Client: An asparagine on a helix of bacterial ribonuclease HII stands out at this site, a polar side chain beside a patch of isoleucines. I have a 63-residue minibinder designed against that surface.

The target sequence is: MKGILTDCSDRADNFSLERRLHQKGYCCVAGCDEAGRGPLAGPVVAACVVLPLECEHALFLDSKILPQQKRLDLNNHLLAIGASIGIGIVSEQQIDLINILQASLSAMRLAVENMTGTQPDFILVDGKFEVPLTIPQAALIKGESKSASIAAASIIAKVARDRIMEALHEQYPIYNFSRHKGYPTSEHREALCLHGPCPVHRMTFKGVREHVGLSAAPWP

The starting binder is: MSEEELKRQERIFKIAKRDIDNFLGRPVTEEDLKNYEPVFEAIVSIYGAMSWKEFKKFFKKKR

Co-folded model of the target and the binder:
């Protein structure tokens, strides 16, 4: 049986795209991903990461399958090995103005622009759509499983967004953002029903907009 | 503090302030720093290079 251990060779070479792009003359290949499209509250956060050519790329896995402590450890590791990192944050207010797709793409553009090192000359982007920049790029569906650079970006974005949501929990504890990170859990929906939205809720989202201007639904 | 480290901190300050302004949808004020401190501290800490205390010092200096 090809269990999780016997499939490691396919996942172990999650840097082959980056190496092929490097062989074609691209010197600075970044992976880009966002966190927080689905939540009812808080920002969308994107990250852009350029990995050193000589690092253990197989460590970087999809942030959704990693335990929280492992994500924190890998985030710190990325800082320690000198990866180039940029982060972009787009607020719930802006999400309401331009919609979540455009907000996600804008967050990724900001992440590229916020990189403190050399600008990437090629971008591997998670998803269906390219970042609104003229830099050569490829959008990759399920890119976290295909690119260590995108996987690293997913880790950075997730850790950054989770920290923001934990801080928002301190501001608005009645919604319990530290547990659900703003996602539409039954607990979050109940809090919205009982208390209405707070200033960091995405007022145009289904599940939130029904409570704008009302404290509770009209029923017994 | 070295001249190189000061330039690096000034760059991080500009990036972090831009992130905070984008979070608010407007330029941050001193009153906002008090009202939203846990969130802004979290944003500043993302980069791992500037403490919240250092950020506030740069903010007051750049006013």
């Amino acid at each position: 049986m090809k269990g999780i251990l016997t499939d490691c060779s396919d996942r172990a070479d999650n840097f082959s795209l980056e190496r092929r792009l490097h062989q074609k003359g691209y010197c600075c290949v970044a992976g880009c991903d966002e966190a927080g499209r689905g939540p009812l509250a808080g920002p969308v956060v994107a990250a852009c990461v350029v990995l050193p050519l000589e690092c253990e790329h197989a460590l970087f896995l999809d942030s959704k399958i990693l335990p929280q402590q492992k994500r924190l450890d890998l985030n710190n590791h990325l800082l320690a090995i000198g990866a180039s990192i940029g982060i972009g944050i787009v607020s719930e207010q802006q999400i309401d103005l331009i919609n979540i797709l455009q907000a996600s793409l804008s967050a990724m553009r900001l992440a590229v622009e916020n990189m403190t090192g050399t600008q990437p000359d090629f971008i591997l982007v998670d998803g269906k759509f390219e970042v609104p920049l003229t830099i050569p790029q490829a959008a990759l569906i399920k890119g976290e499983s295909k690119s260590a650079s995108i996987a690293a970006a997913s880790i950075i974005a997730k850790v950054a967004r989770d920290r923001i949501m934990e801080a928002l929990h301190e501001q608005y504890p009645i919604y319990n953002f530290s547990r659900h990170k703003g996602y539409p859990t039954s607990e979050h929906r109940e809090a919205l029903c009982l208390h209405g939205p707070c200033p960091v809720h995405r007022m145009t989202f289904k599940g939130v907009r029904e409570h704008v201007g009302l404290s509770a639904a009209p029923w017994p | 503090m070295s001249e190189e480290e000061l330039k690096r901190q000034e760059r991080i300050f500009k990036i972090a302030k831009r992130d905070i302004d984008n979070f608010l949808g407007r330029p941050v004020t001193e009153e906002d720093l008090k009202n939203y401190e846990p969130v802004f501290e979290a944003i500043v800490s993302i980069y791992g290079a500037m403490s919240w205390k250092e950020f506030k010092k740069f903010f007051k200096k750049k006013r």

How do they fit together?

Consultant: Every structure and outcome here is a computer prediction, with nothing measured. Your asparagine is target N114. From the binder's first helix, I15 rests against it, and R18 and D19 hydrogen-bond to it. R18 also forms a salt bridge with target E113, while D19 touches target I89 and F23 meets target P43. The second helix lays P38, V39, I43 and I46 across target I87, I89, A160, I164, A167 and L168. Just beyond it, binder Y47 reaches the target strand carrying I87.

Client: What happens with F23->E, in the first helix?

Consultant: Predicted affinity decreases. Phenylalanine sets its ring against target P43, whereas with glutamate the binder cannot be placed reliably. A short, charged side chain is probably a poor substitute for an aromatic face against proline. The starting sequence remains the working design.

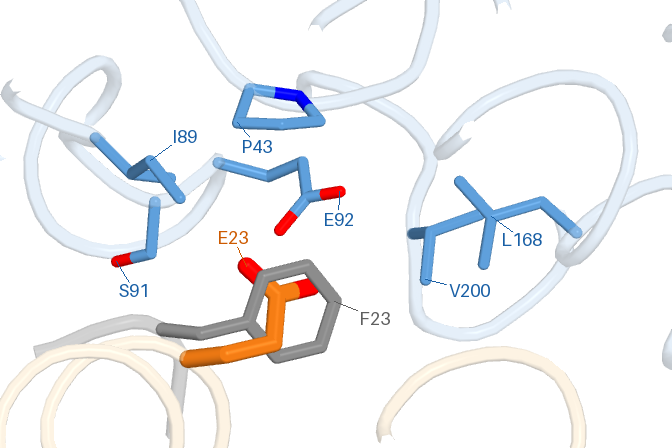
Binder F23->E near target P43, I89, S91 and E92, with the old side chain gray, the new one orange and target residues blue. The close-ups each come from a single predicted structure, whose polar contacts are dashed; the description keeps to bonds found in a majority of the models.

Client: And I15->T, earlier in that helix?

Consultant: Predicted binding is weaker, so I15 stays. Isoleucine lies against target N114, which threonine only grazes. Binder Y36 picks up a contact with target W219, but that apparently does not make up for a smaller, more polar side chain at position 15.

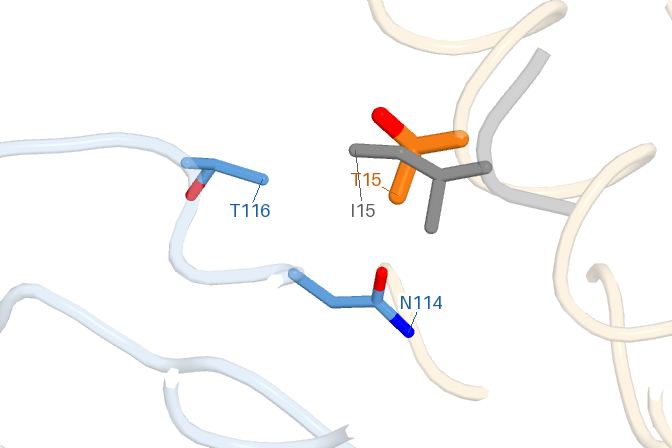
Binder I15->T beside target N114 and T116.

Client: What about R11->K, also in the first helix?

Consultant: Predicted affinity is essentially unchanged. Arginine only brushes target T116, and lysine makes similarly faint contact with target M115 and T116. Both are long and positively charged, which may be why they serve equally at this edge of the site. The working design keeps R11.

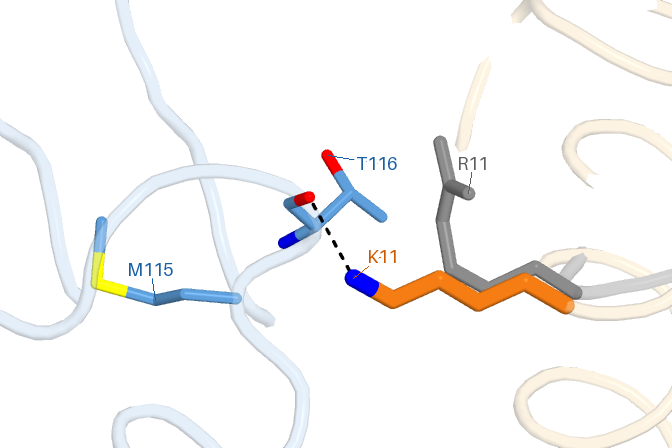
Binder R11->K with target M115 and T116.

Client: How does F23->K fare?

Consultant: It is predicted to diminish binding sharply, and it is dropped. The ring that covers target P43 is gone, and no dependable bound arrangement emerges. Since both a negative and a positive side chain do poorly, the likely common cause is the exchange of aromatic packing for a charge.

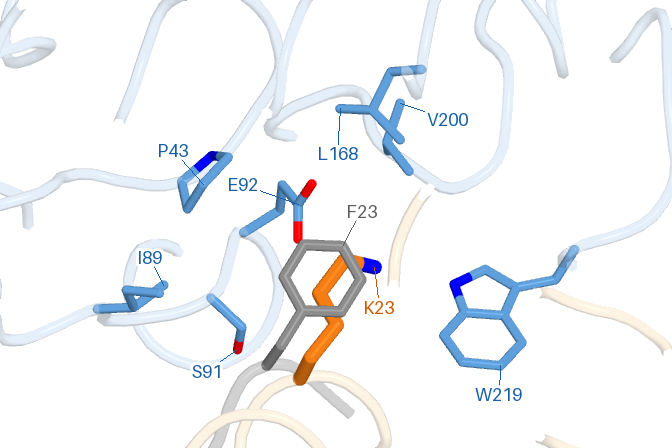
Binder F23->K among target P43, I89, S91, E92, L168 and V200.

Client: What does Y47->W do, in the loop after the second helix?

Consultant: Predicted affinity is lower. Tyrosine presses against target I87 and hydrogen-bonds to its backbone. Tryptophan merely skims target I85, G86, I87 and N114, perhaps because its larger ring cannot place a donor in the same spot. Elsewhere, binder N22 gains contact with target L110, and F23 gains a backbone hydrogen bond to target S91, but Y47 is still preferred.

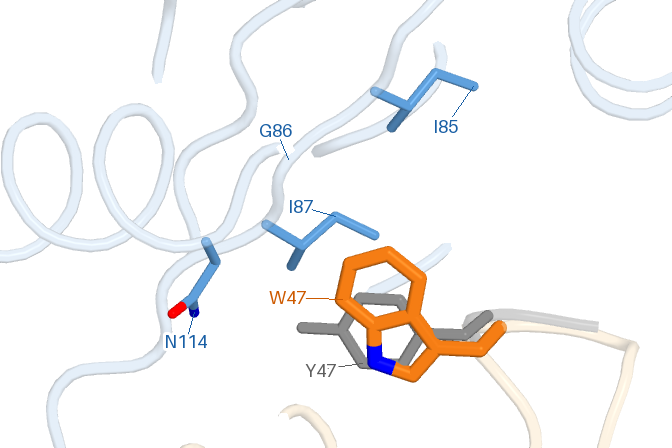
Binder Y47->W next to target I85, G86, I87 and N114.

Client: And N22->H, in the first helix?

Consultant: This variant has weaker predicted binding, so N22 remains. Asparagine sits at the very limit of contact with target I89, S91 and L110, while histidine settles against L110. That looks like a gain, and the contacts do not explain the outcome.

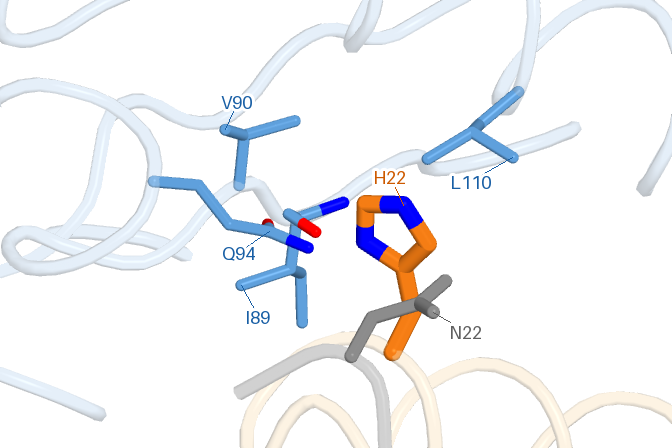
Binder N22->H near target I89, V90, Q94 and L110.

Client: In the second helix, what comes of E37->D?

Consultant: Predicted affinity decreases. Glutamate has no lasting contact with the target, and aspartate adds a hydrogen bond to target Q171, so the cause is not evident at the interface. One possibility is that aspartate, which favors helices less than glutamate does, costs more than the bond returns. E37 is retained.

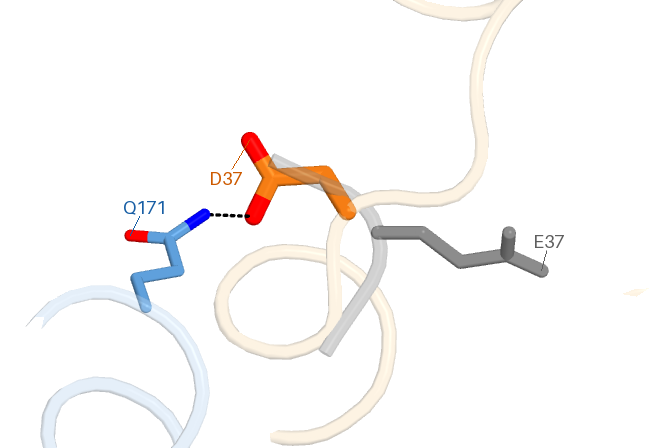
Binder E37->D with target Q171.

Client: What about I15->P?

Consultant: The replacement is predicted to diminish binding and is set aside. Isoleucine leans on target N114, but the proline variant has no trustworthy placement on the target. Proline lacks the backbone NH that a helix uses for hydrogen bonding, so it may distort the first helix as well as give up the packing that threonine also loses.

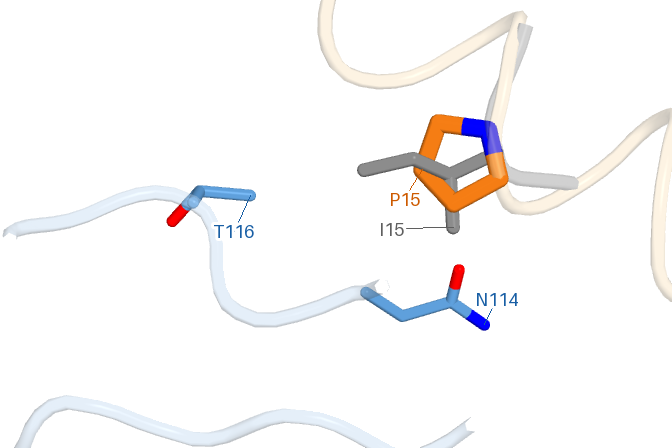
Binder I15->P, with the variant laid onto the earlier design's pose, beside target N114 and T116.

Client: How does Y47->F compare?

Consultant: Predicted binding is weaker. Phenylalanine lacks only the hydroxyl, yet both the hydrogen bond to the backbone of target I87 and the packing on that residue disappear, with nothing steady in their place. Taken with tryptophan, this suggests that the hydroxyl holds the ring against the strand. Y47 stays.

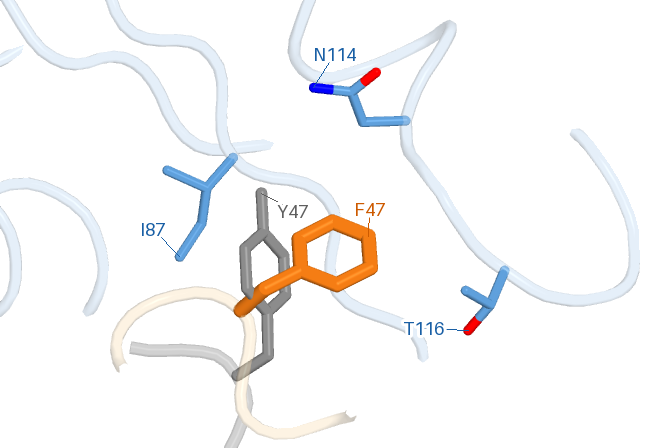
Binder Y47->F near target I87, N114 and T116.

Client: And F23->Y?

Consultant: Predicted affinity increases. Tyrosine keeps the contact with target P43, extends it to target S91 and E92, and hydrogen-bonds to E92. It seems to preserve the aromatic face that glutamate and lysine lack while offering a donor to a polar neighbor. Y23 enters the working design.

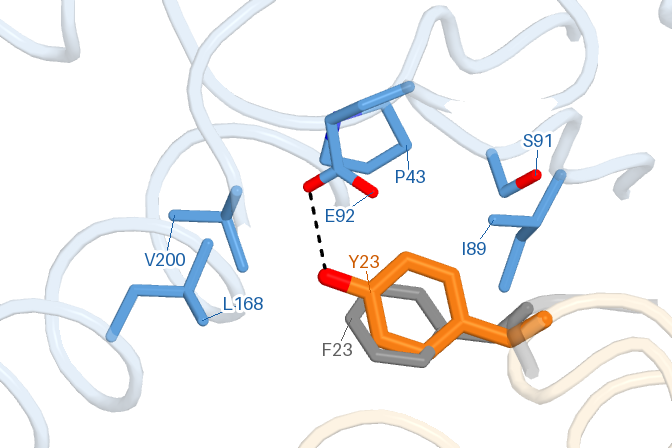
Binder F23->Y among target P43, I89, S91 and E92.

Client: What does I46->E do, in the second helix?

Consultant: Predicted affinity is far lower, and the variant is discarded. Isoleucine nestles among target I87, A160 and I164, whereas glutamate leaves the binder's position uncertain. Those target side chains are all nonpolar, so a carboxylate pushed among them would probably shed water with little compensation.

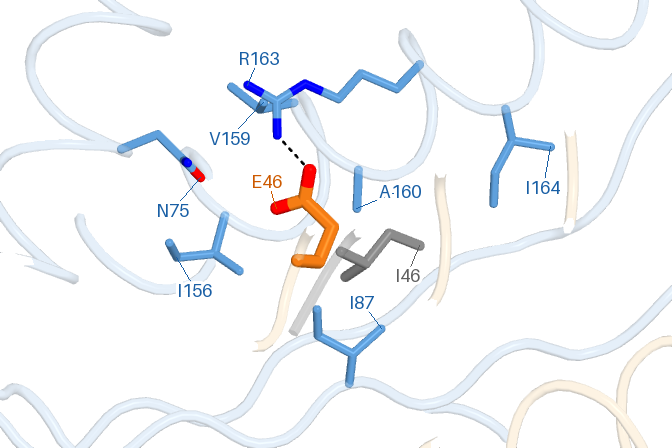
Binder I46->E surrounded by target I87, I156, V159, A160, R163 and I164.

Client: And I46->L at the same position?

Consultant: That is predicted to boost binding. Leucine still touches target I87 and A160, but meets R163 in place of I164. It stays hydrophobic, unlike glutamate, and branches farther from the backbone than isoleucine, which may suit both this patch and the binder's helix. The working design now carries Y23 and L46.

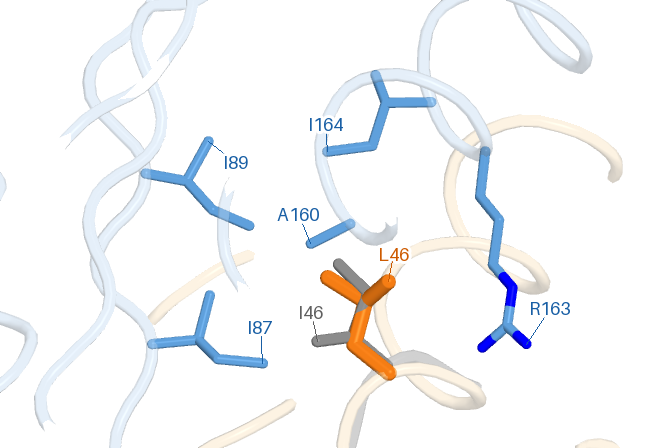
Binder I46->L with target I87, I89, A160, R163 and I164.

Client: What about Y36->D, earlier in the second helix?

Consultant: Predicted binding stays about level. In the working design, Y36 lies against target W219 and P220, at the end of the chain, while aspartate finds no stable partner. Binder Y47 gains contact with target I85 and T116, but binder Y23 loses target I89 and binder V39 loses target A167. These shifts may cancel, or the chain end may contribute little. Y36 is kept.

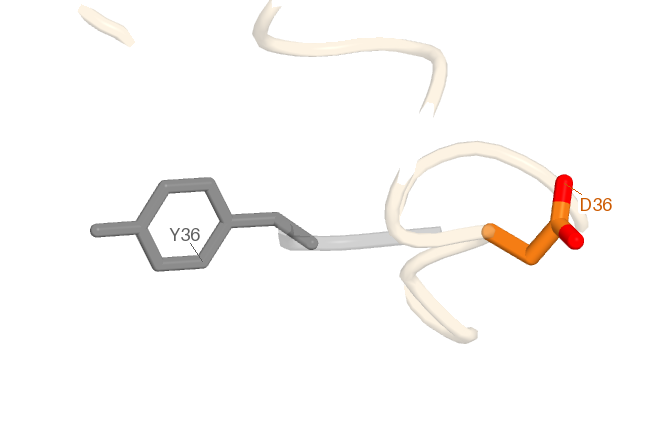
Binder Y36->D, with the old binder laid onto the new pose and no target residue close enough to draw.

Client: How does V39->E fare, a turn farther along?

Consultant: Predicted affinity decreases, so V39 remains. Valine covers target A167 and L168, and glutamate keeps only L168. The hydrogen bond from binder Y23 to target E92 also goes, as do the contacts of binder Y36 with target P220 and binder P38 with target E170. Binder I15 and Y47 newly reach target T116, and binder N22 reaches target L110. A charge on this nonpolar stretch plausibly nudges the binder into a less favorable fit.

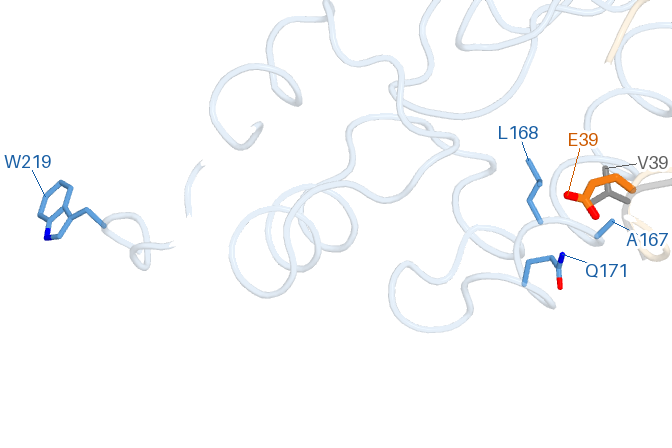
Binder V39->E near target A167, L168, Q171 and W219.

Client: And D19->N, in the first helix?

Consultant: Predicted binding is stronger. Like aspartate, asparagine touches target I89 and hydrogen-bonds to target N114, but it also bonds to the backbone of target I87. Its amide can donate a hydrogen bond where a carboxylate cannot, and losing the charge may help beside the isoleucines. Binder I15 also gains contact with target T116, while binder Y47 adds packing on target I85 and a bond to the backbone of target N114. N19 joins the working design.

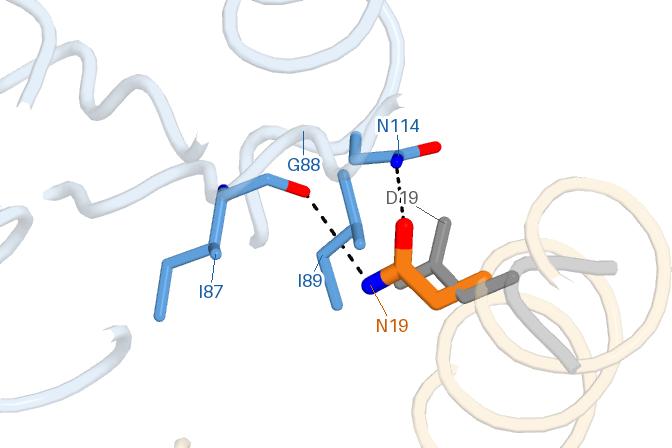
Binder D19->N beside target I87, G88, I89 and N114.

Client: Which design comes out best overall?

Consultant: The one combining D19->N, F23->Y and I46->L. Its predicted affinity is much higher than the starting binder's, and its interface is modelled with confidence.

Its sequence is: MSEEELKRQERIFKIAKRNIDNYLGRPVTEEDLKNYEPVFEAIVSLYGAMSWKEFKKFFKKKR

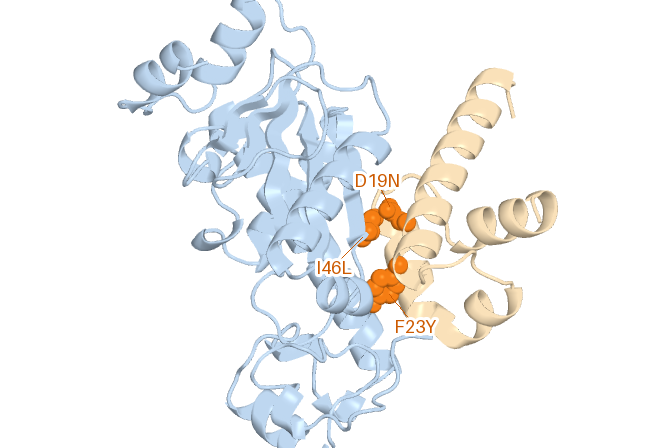
The whole final complex, with the target pale blue, the binder pale orange and the changed side chains N19, Y23 and L46 as orange spheres.

Client: So what does this target want from a binder?

Consultant: The predictions favor a nonpolar face on the second helix, with neutral hydrogen-bonding groups nearby. That face has valine at binder position 39 against target A167 and L168, and leucine at 46 against target I87, A160 and R163. Binder P38 and I43 also pack there, though no variant tests them. On the first helix, isoleucine at 15 covers target N114 and T116.

For the polar contacts, they favor asparagine at 19, bridging target N114 and the I87 backbone, and tyrosine at 23, with its ring on target P43 and a bond to E92. Tyrosine is also preferred at 47, where it bonds to the backbone of target I87 and N114. Binder positions 11 and 36 look more tolerant, on the evidence of one replacement each.

The predictions argue against glutamate at 23, 39 or 46, lysine at 23, threonine or proline at 15, and phenylalanine or tryptophan at 47. They also disfavor histidine at 22 and aspartate at 37, where an added contact comes with weaker predicted binding. The replacements they reward keep roughly the same side-chain size and most of the existing packing, while refining the shape or adding a well-placed hydrogen bond.